Scientist: The target is a TusA family sulfurtransferase from Natrialbaceae: MTDARNPDVTIDSRDASCPGPLIDLIGKVKGLDAGTVVELQPTERNSTTDVPEWLEEAGYDLVDIEERNEYWSIYLEVN

The starting nanobody, numbered sequentially like the target, is: QVQLVESGGGLVQAGGSLRLSCAASGSYDDFLGMGWYRQAPGKQRELVAAIIGESFIIYADSVKGRFTISRDNAKNTVYLQMNSLKPGDTAVYYCNLSALEDGEIPEYWGQGTQVTVSS

Folding the sequences together gives this model.
Amino acid sequence: MTDARNPDVTIDSRDASCPGPLIDLIGKVKGLDAGTVVELQPTERNSTTDVPEWLEEAGYDLVDIEERNEYWSIYLEVN
Amino acid sequence: QVQLVESGGGLVQAGGSLRLSCAASGSYDDFLGMGWYRQAPGKQRELVAAIIGESFIIYADSVKGRFTISRDNAKNTVYLQMNSLKPGDTAVYYCNLSALEDGEIPEYWGQGTQVTVSS
């Protein structure tokens, strides 16, 4: 296992197509405390560019992106 | 409950332009995203353009540079400006809104507006 961190929350968006994973992320982070580490699990490669771009605009911290067999794990920290 | 009212569809010649409008009414806890999808006969519904959160915009590759999505926050309305239309853009266009409600993320859909691009 090559996870950069143990996430506090995991959002499974593997059945969603764009922009579903980002919508899920935005909806879920609104209720989370600063310092919470979130793992988002999209299946489409374009999420690996759209999500980090959104994080930068929103002021959240990208922690890491790991490619898995059938999905990506995108780790972020709530500020 | 949220209701979506679409307008602006129609018949246009290739190379022409159309502007779609989608007005949202009702109440929800938080706005998450709003945009346009389309479905041509025999194909799956596909994203065209969306505004996510406050100002983050996503376009399908097939419409980049030709379509522009915008939002009028005061009117709770999203617009899709469609320029340089091609016959392949022919489809029913649906407005979609995602919102946060009681810890869940329901989606709302309009009834669709037909866009037909003739060659």
């Amino acid at each position: 296992m090559t996870d950069a961190r143990n996430p506090d929350v995991t959002i499974d968006s593997r059945d969603a197509s764009c922009p579903g994973p980002l919508i899920d992320l935005i909806g879920k982070v609104k209720g989370l405390d600063a310092g919470t580490v979130v793992e988002l699990q999209p299946t489409e490669r374009n999420s690996t560019t759209d999500v980090p771009e959104w994080l930068e605009e929103a002021g959240y911290d990208l922690v890491d992106i790991e490619e898995r067999n059938e999905y990506w794990s995108i780790y972020l920290e709530v500020n | 409950q949220v209701q979506l009212v679409e307008s602006g569809g129609g018949l246009v010649q290739a190379g022409g332009s159309l502007r779609l409008s989608c007005a949202a009414s009702g109440s929800y806890d938080d706005f998450l995203g709003m945009g346009w999808y389309r479905q041509a006969p025999g194909k799956q519904r596909e994203l065209v353009a969306a505004i996510i959160g406050e100002s983050f915009i996503i376009y399908a590759d097939s419409v980049k540079g030709r379509f522009t999505i915008s939002r009028d926050n005061a009117k709770n309305t999203v617009y899709l400006q469609m320029n340089s239309l091609k016959p392949g853009d022919t489809a029913v266009y649906y407005c979609n809104l995602s919102a946060l409600e009681d810890g869940e993320i329901p989606e709302y859909w309009g009834q669709g507006t037909q866009v037909t691009v003739s060659s």

Colleague: All structures and binding outcomes here come from computation, not measurement.

Scientist: What happens with the binder edits I58->F and I105->P?

Colleague: The pair is predicted to bind worse. In CDR2, F58 rests against target C18, as isoleucine does. In CDR3, proline gives up a faint touch on target I23, D24 and G27. Either edit could be responsible, and the starting design remains the incumbent.

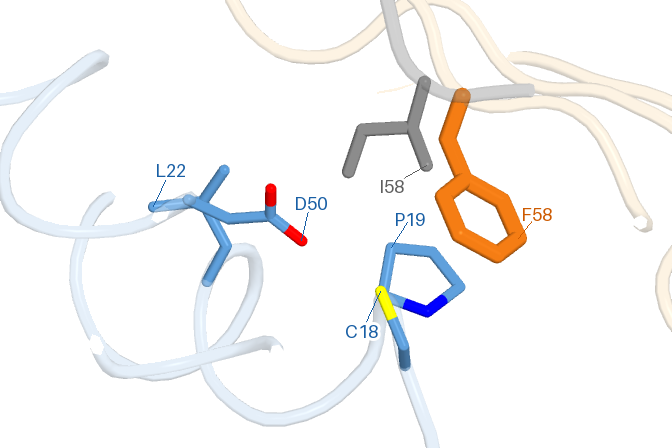
I58->F near target C18, P19, L22 and D50, with the old side chain gray, the new one orange and target residues blue. Throughout, dashed lines are the polar contacts of just the one model drawn; the text counts only contacts that most of the models share.

Scientist: And I52->E, in CDR2?

Colleague: That design is less likely to bind, by the model, and is dropped. Isoleucine covers target P19, L22 and I23; glutamate keeps only the last two. Target C18 also trades binder L47 and I58 for Y37, E107 and W109, suggesting a shifted pose. A charge probably suits this nonpolar patch poorly.

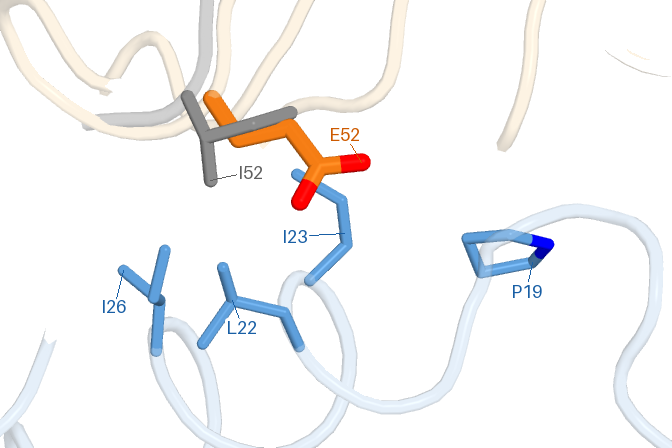
I52->E with target P19, L22, I23 and I26.

Scientist: What about I52->L with F56->S?

Colleague: Predicted binding is worse, so neither is kept. Leucine preserves the contacts at 52. But the CDR2 ring of F56 spans target L22, D50, E53, W54 and E57, whereas serine offers just a hydrogen bond to E57. Losing that broad surface is the likelier cost.

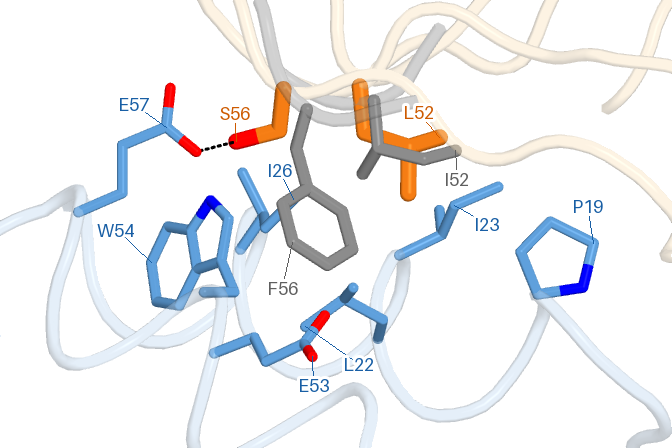
I52->L and F56->S with target P19, L22, I23, I26, E53, W54 and E57.

Scientist: Suppose L32->K comes with F56->L.

Colleague: The design is predicted to bind far worse and is discarded. In the incumbent, CDR1's L32 lies against target I23, I26 and G27. The variant has no reliable placement on the target, so new contacts cannot be read. Adding charge at 32 and removing the ring at 56 are both plausible causes.

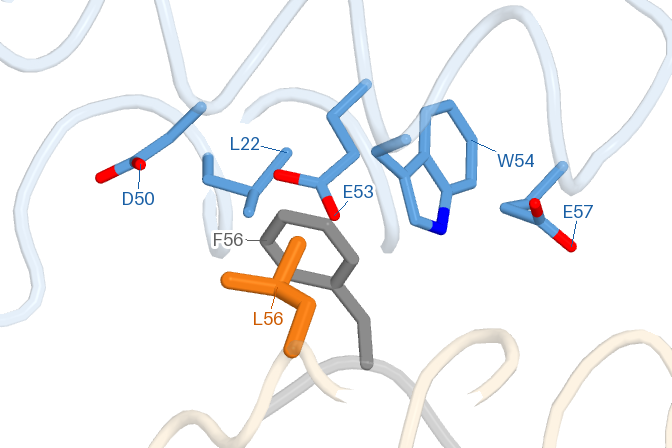
F56->L with target L22, D50, E53, W54 and E57.

Scientist: How does D30->L in CDR1 fare?

Colleague: Predicted binding is about the same, and the incumbent stays. Both side chains lean on target K30, so the aspartate's charge seems to add little here.

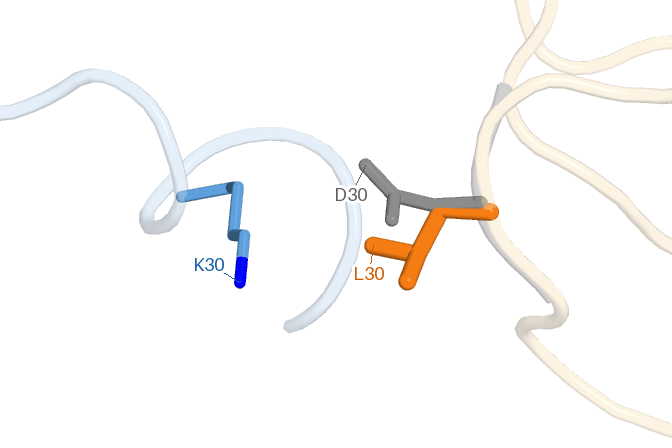
D30->L beside target K30.

Scientist: What do G53->D and P106->V do?

Colleague: Together they are predicted to bind better, and become the incumbent. CDR2's glycine only grazes target I26, while aspartate lies against target W54 and hydrogen-bonds to it. Binder Y37 also gains target P19, and binder I105 gains D24 and G27. Neither residue at 106 holds a lasting contact, but valine could reshape CDR3, so the credit cannot be divided.

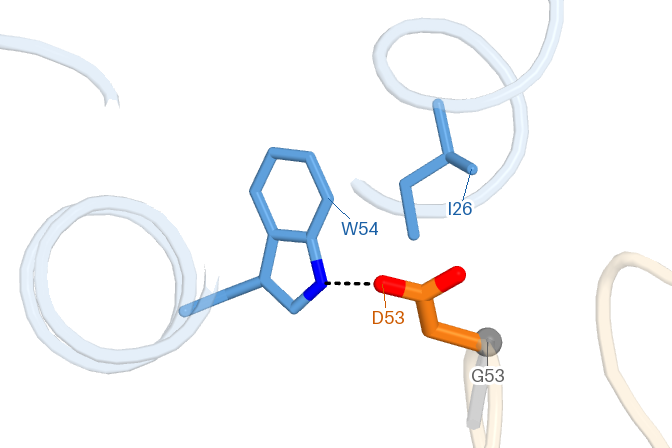
G53->D with target I26 and W54.

Scientist: And L32->R?

Colleague: By the model, it is far less likely to bind, so leucine stays. L32 now meets target I23, I26, G27 and K30. Arginine instead brings a positive charge near K30, while binder D53 loses target W54 and binder I52 loses L22. Repulsion and lost nonpolar packing probably disturb the neighbouring loop too.

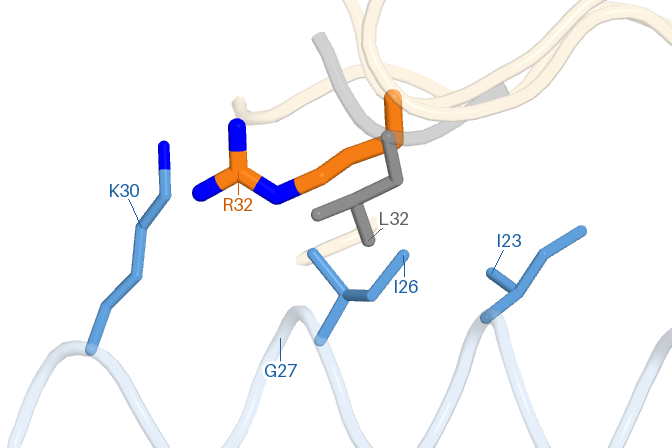
L32->R with target I23, I26, G27 and K30.

Scientist: What comes of A50->I in CDR2?

Colleague: It is predicted to bind better and joins the incumbent. Alanine scarcely reaches target P19, whereas isoleucine sits against that loop proline's ring. Filling this space with a nonpolar group apparently outweighs binder S98 losing target I23.

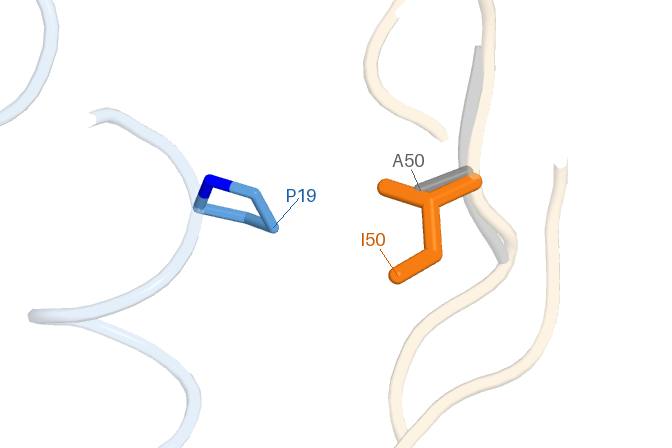
A50->I beside target P19.

Scientist: What about I52->L alone?

Colleague: This design is more likely to bind, by the model, and takes over as incumbent. Leucine keeps target L22 and I23 and adds I26. Binder D53 also reaches I26, and binder S98 regains I23. Branching farther from the backbone seems to fit this helix better, which strengthens the suspicion against F56->S earlier.

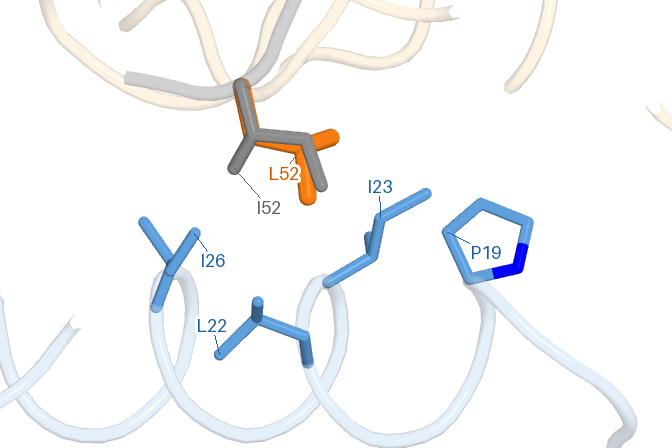
I52->L with target P19, L22, I23 and I26.

Scientist: How do D53->M and S98->Y turn out?

Colleague: They are predicted to bind worse and are left out. By now D53 touches target I26 and W54, hydrogen-bonds to W54 and forms a salt bridge with K30. Methionine retains only I26, and binder L32 loses that residue. CDR3's Y98 meets target I23, as serine does. The missing polar bonds are a likely cause, though this step cannot clear the tyrosine.

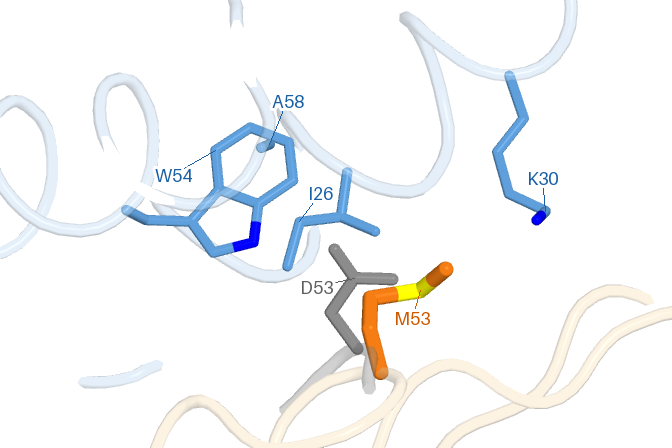
D53->M with target I26, K30, W54 and A58.

Scientist: And L52->V with D53->G?

Colleague: The model makes this pair less likely to bind, so the incumbent holds. Valine still reaches target L22, I23 and I26. Glycine merely brushes I26, with no side chain to bond to K30 or W54. That is the clearer loss, although the smaller valine may contribute.

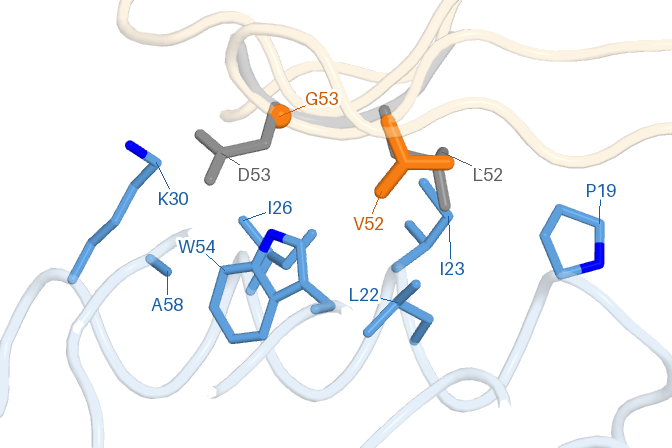
L52->V and D53->G with target P19, L22, I23, I26, K30, W54 and A58.

Scientist: What follows from L32->M and D53->F?

Colleague: Predicted binding is far worse, and both are dropped. Methionine keeps target I23, I26 and G27 but not K30. Phenylalanine hardly touches K30 and loses aspartate's other contacts. Binder D30, F56 and I58 also lose target K30, D50 and C18 respectively, suggesting a loosening across the site that neither edit alone can be blamed for.

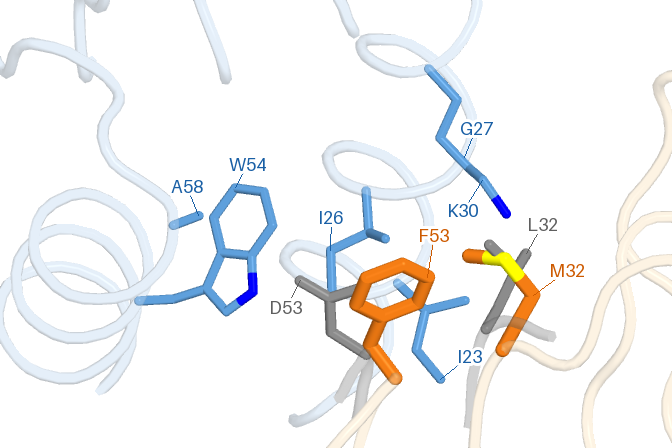
L32->M and D53->F with target I23, I26, G27, K30, W54 and A58.

Scientist: What about F31->H and L100->I?

Colleague: The combination is predicted to bind worse and is not adopted. At CDR1 position 31, either ring only skims target K30. In CDR3, leucine meets target G27 and K30, but isoleucine keeps just G27, and binder L32 loses I23. Thinner coverage of the helix may explain it, though histidine could also affect its own loop.

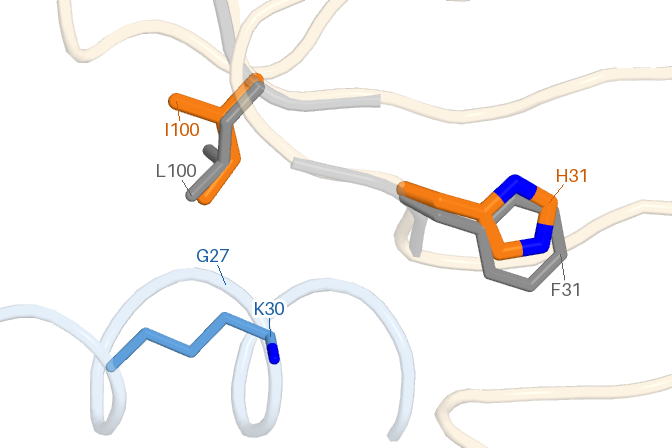
F31->H and L100->I with target G27 and K30.

Scientist: Suppose CDR2 takes S55->R and F56->I.

Colleague: That is far less likely to bind, by the model, so the incumbent stands. Serine hardly reaches target E57, while arginine lies along W54, E57 and A58 and hydrogen-bonds to E57's backbone. Yet isoleucine loses phenylalanine's contacts with target L22 and D50, and binder L52 loses I26. The ring may matter more than the new contacts, though arginine itself could be disruptive.

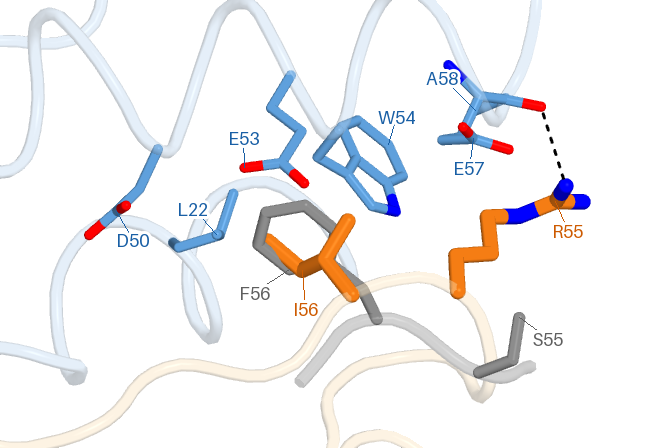
S55->R and F56->I with target L22, D50, E53, W54, E57 and A58.

Scientist: And I105->W?

Colleague: It is predicted to bind about equally well, leaving the incumbent in place. Isoleucine touches target I23, and tryptophan adds G20 and D24, but binder L100 loses K30. The gain and loss may cancel.

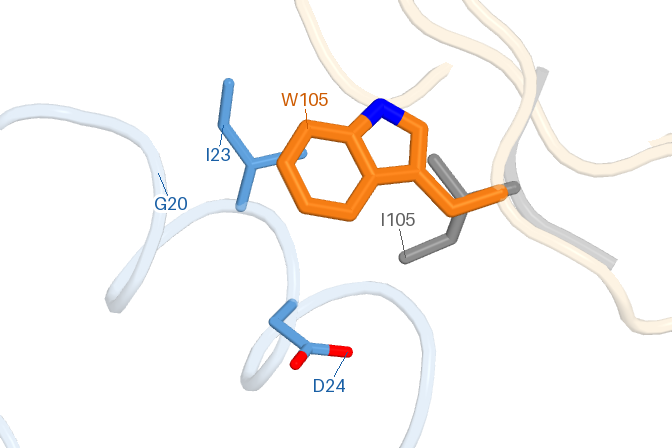
I105->W with target G20, I23 and D24.

Scientist: What does L32->Y do?

Colleague: It is predicted to bind far worse and is set aside. Tyrosine keeps target I26 and G27 but loses I23 and K30. Binder D30 and L100 also lose K30, and L100 loses G27. The ring is probably too bulky here, pushing its neighbours off the helix.

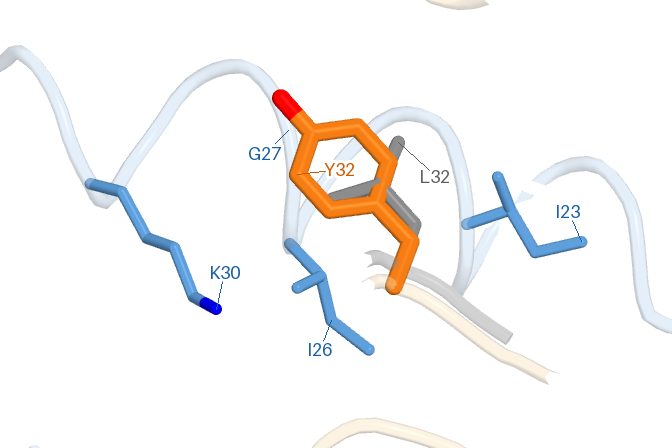
L32->Y with target I23, I26, G27 and K30.

Scientist: How about D53->L?

Colleague: By the model it is less likely to bind, so aspartate stays. Leucine still touches target I26 and W54 but forms neither the salt bridge nor the hydrogen bond. Binder L32 and S98 lose target I23, and L32 also loses I26. This lone edit suggests that aspartate's polar bonds help seat the surrounding loops.

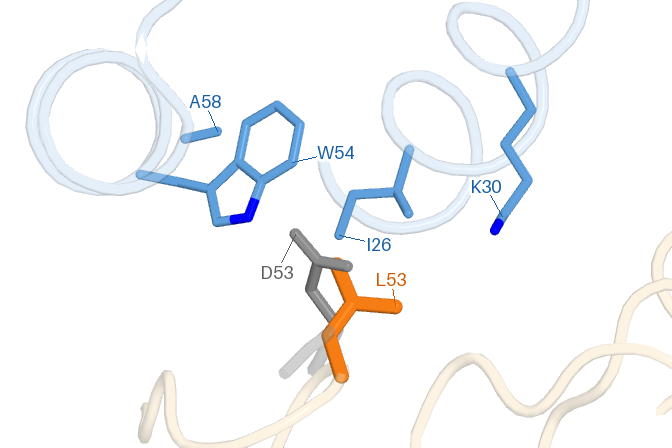
D53->L with target I26, K30, W54 and A58.

Scientist: And L32->I?

Colleague: Predicted binding is essentially unchanged, and the incumbent remains. Isoleucine holds target I23, I26 and G27, though not K30. Binder I105 gains G27 while binder D53 loses I26. A branched nonpolar side chain of leucine's size seems sufficient.

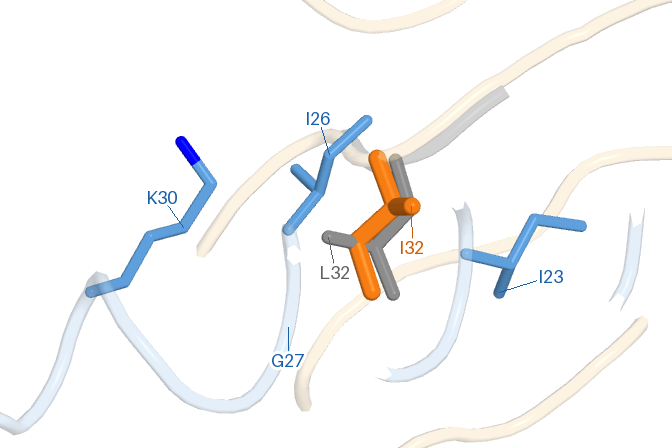
L32->I with target I23, I26, G27 and K30.

Scientist: What about L52->M with D53->L?

Colleague: They are predicted to bind worse, and neither is kept. Methionine preserves the contacts with target L22, I23 and I26. Leucine again lacks the bonds to K30 and W54, and binder F56 loses target D50. Since D53->L is unfavorable alone, methionine's own effect is unclear.

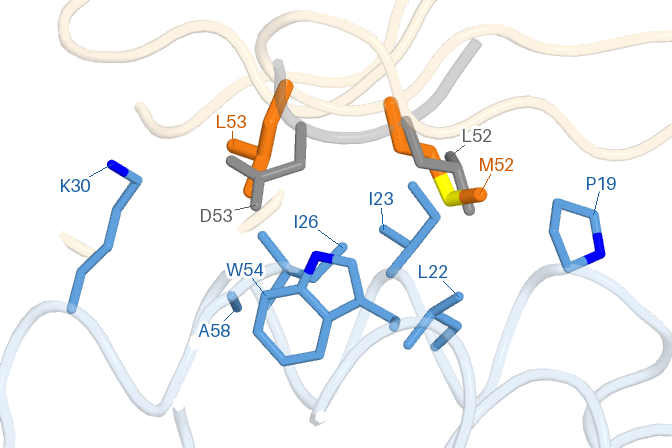
L52->M and D53->L with target P19, L22, I23, I26, K30, W54 and A58.

Scientist: Which design is best overall?

Colleague: The incumbent, carrying A50->I, I52->L, G53->D and P106->V, has a confidently modelled interface and is predicted to bind far better than the start: QVQLVESGGGLVQAGGSLRLSCAASGSYDDFLGMGWYRQAPGKQRELVAIILDESFIIYADSVKGRFTISRDNAKNTVYLQMNSLKPGDTAVYYCNLSALEDGEIVEYWGQGTQVTVSS

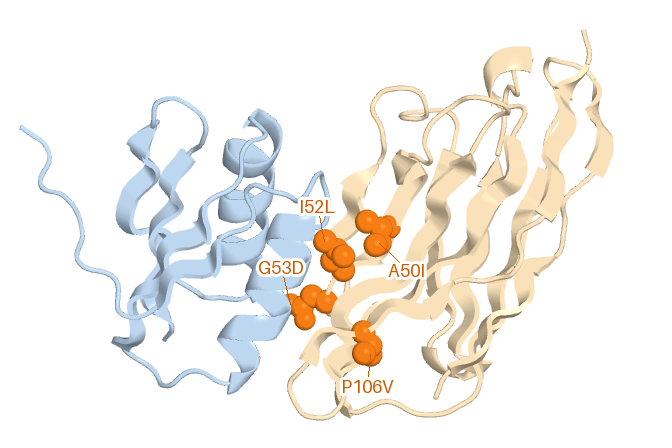
The final complex, with the target pale blue, the binder pale orange and changed side chains as orange spheres.

Scientist: So what does this target want from a binder?

Colleague: The predictions favor close nonpolar packing beside a polar anchor. Binder L47, I50 and I58 cover the target's C18 and P19 loop. Leucine at 52 and leucine or isoleucine at 32 fit the helix bearing I23 and I26, with binder L100 over G27 and K30. Aspartate at 53 links target K30 and W54. Phenylalanine at 56 spans target L22 and the helix from D50 to E57, and looks worth keeping, although it is only ever replaced alongside another edit.

Binder positions 30 and 105 show some tolerance. The predictions disfavor positive charge or a bulky ring at 32, negative charge at 52, and giving up the polar bonds at 53.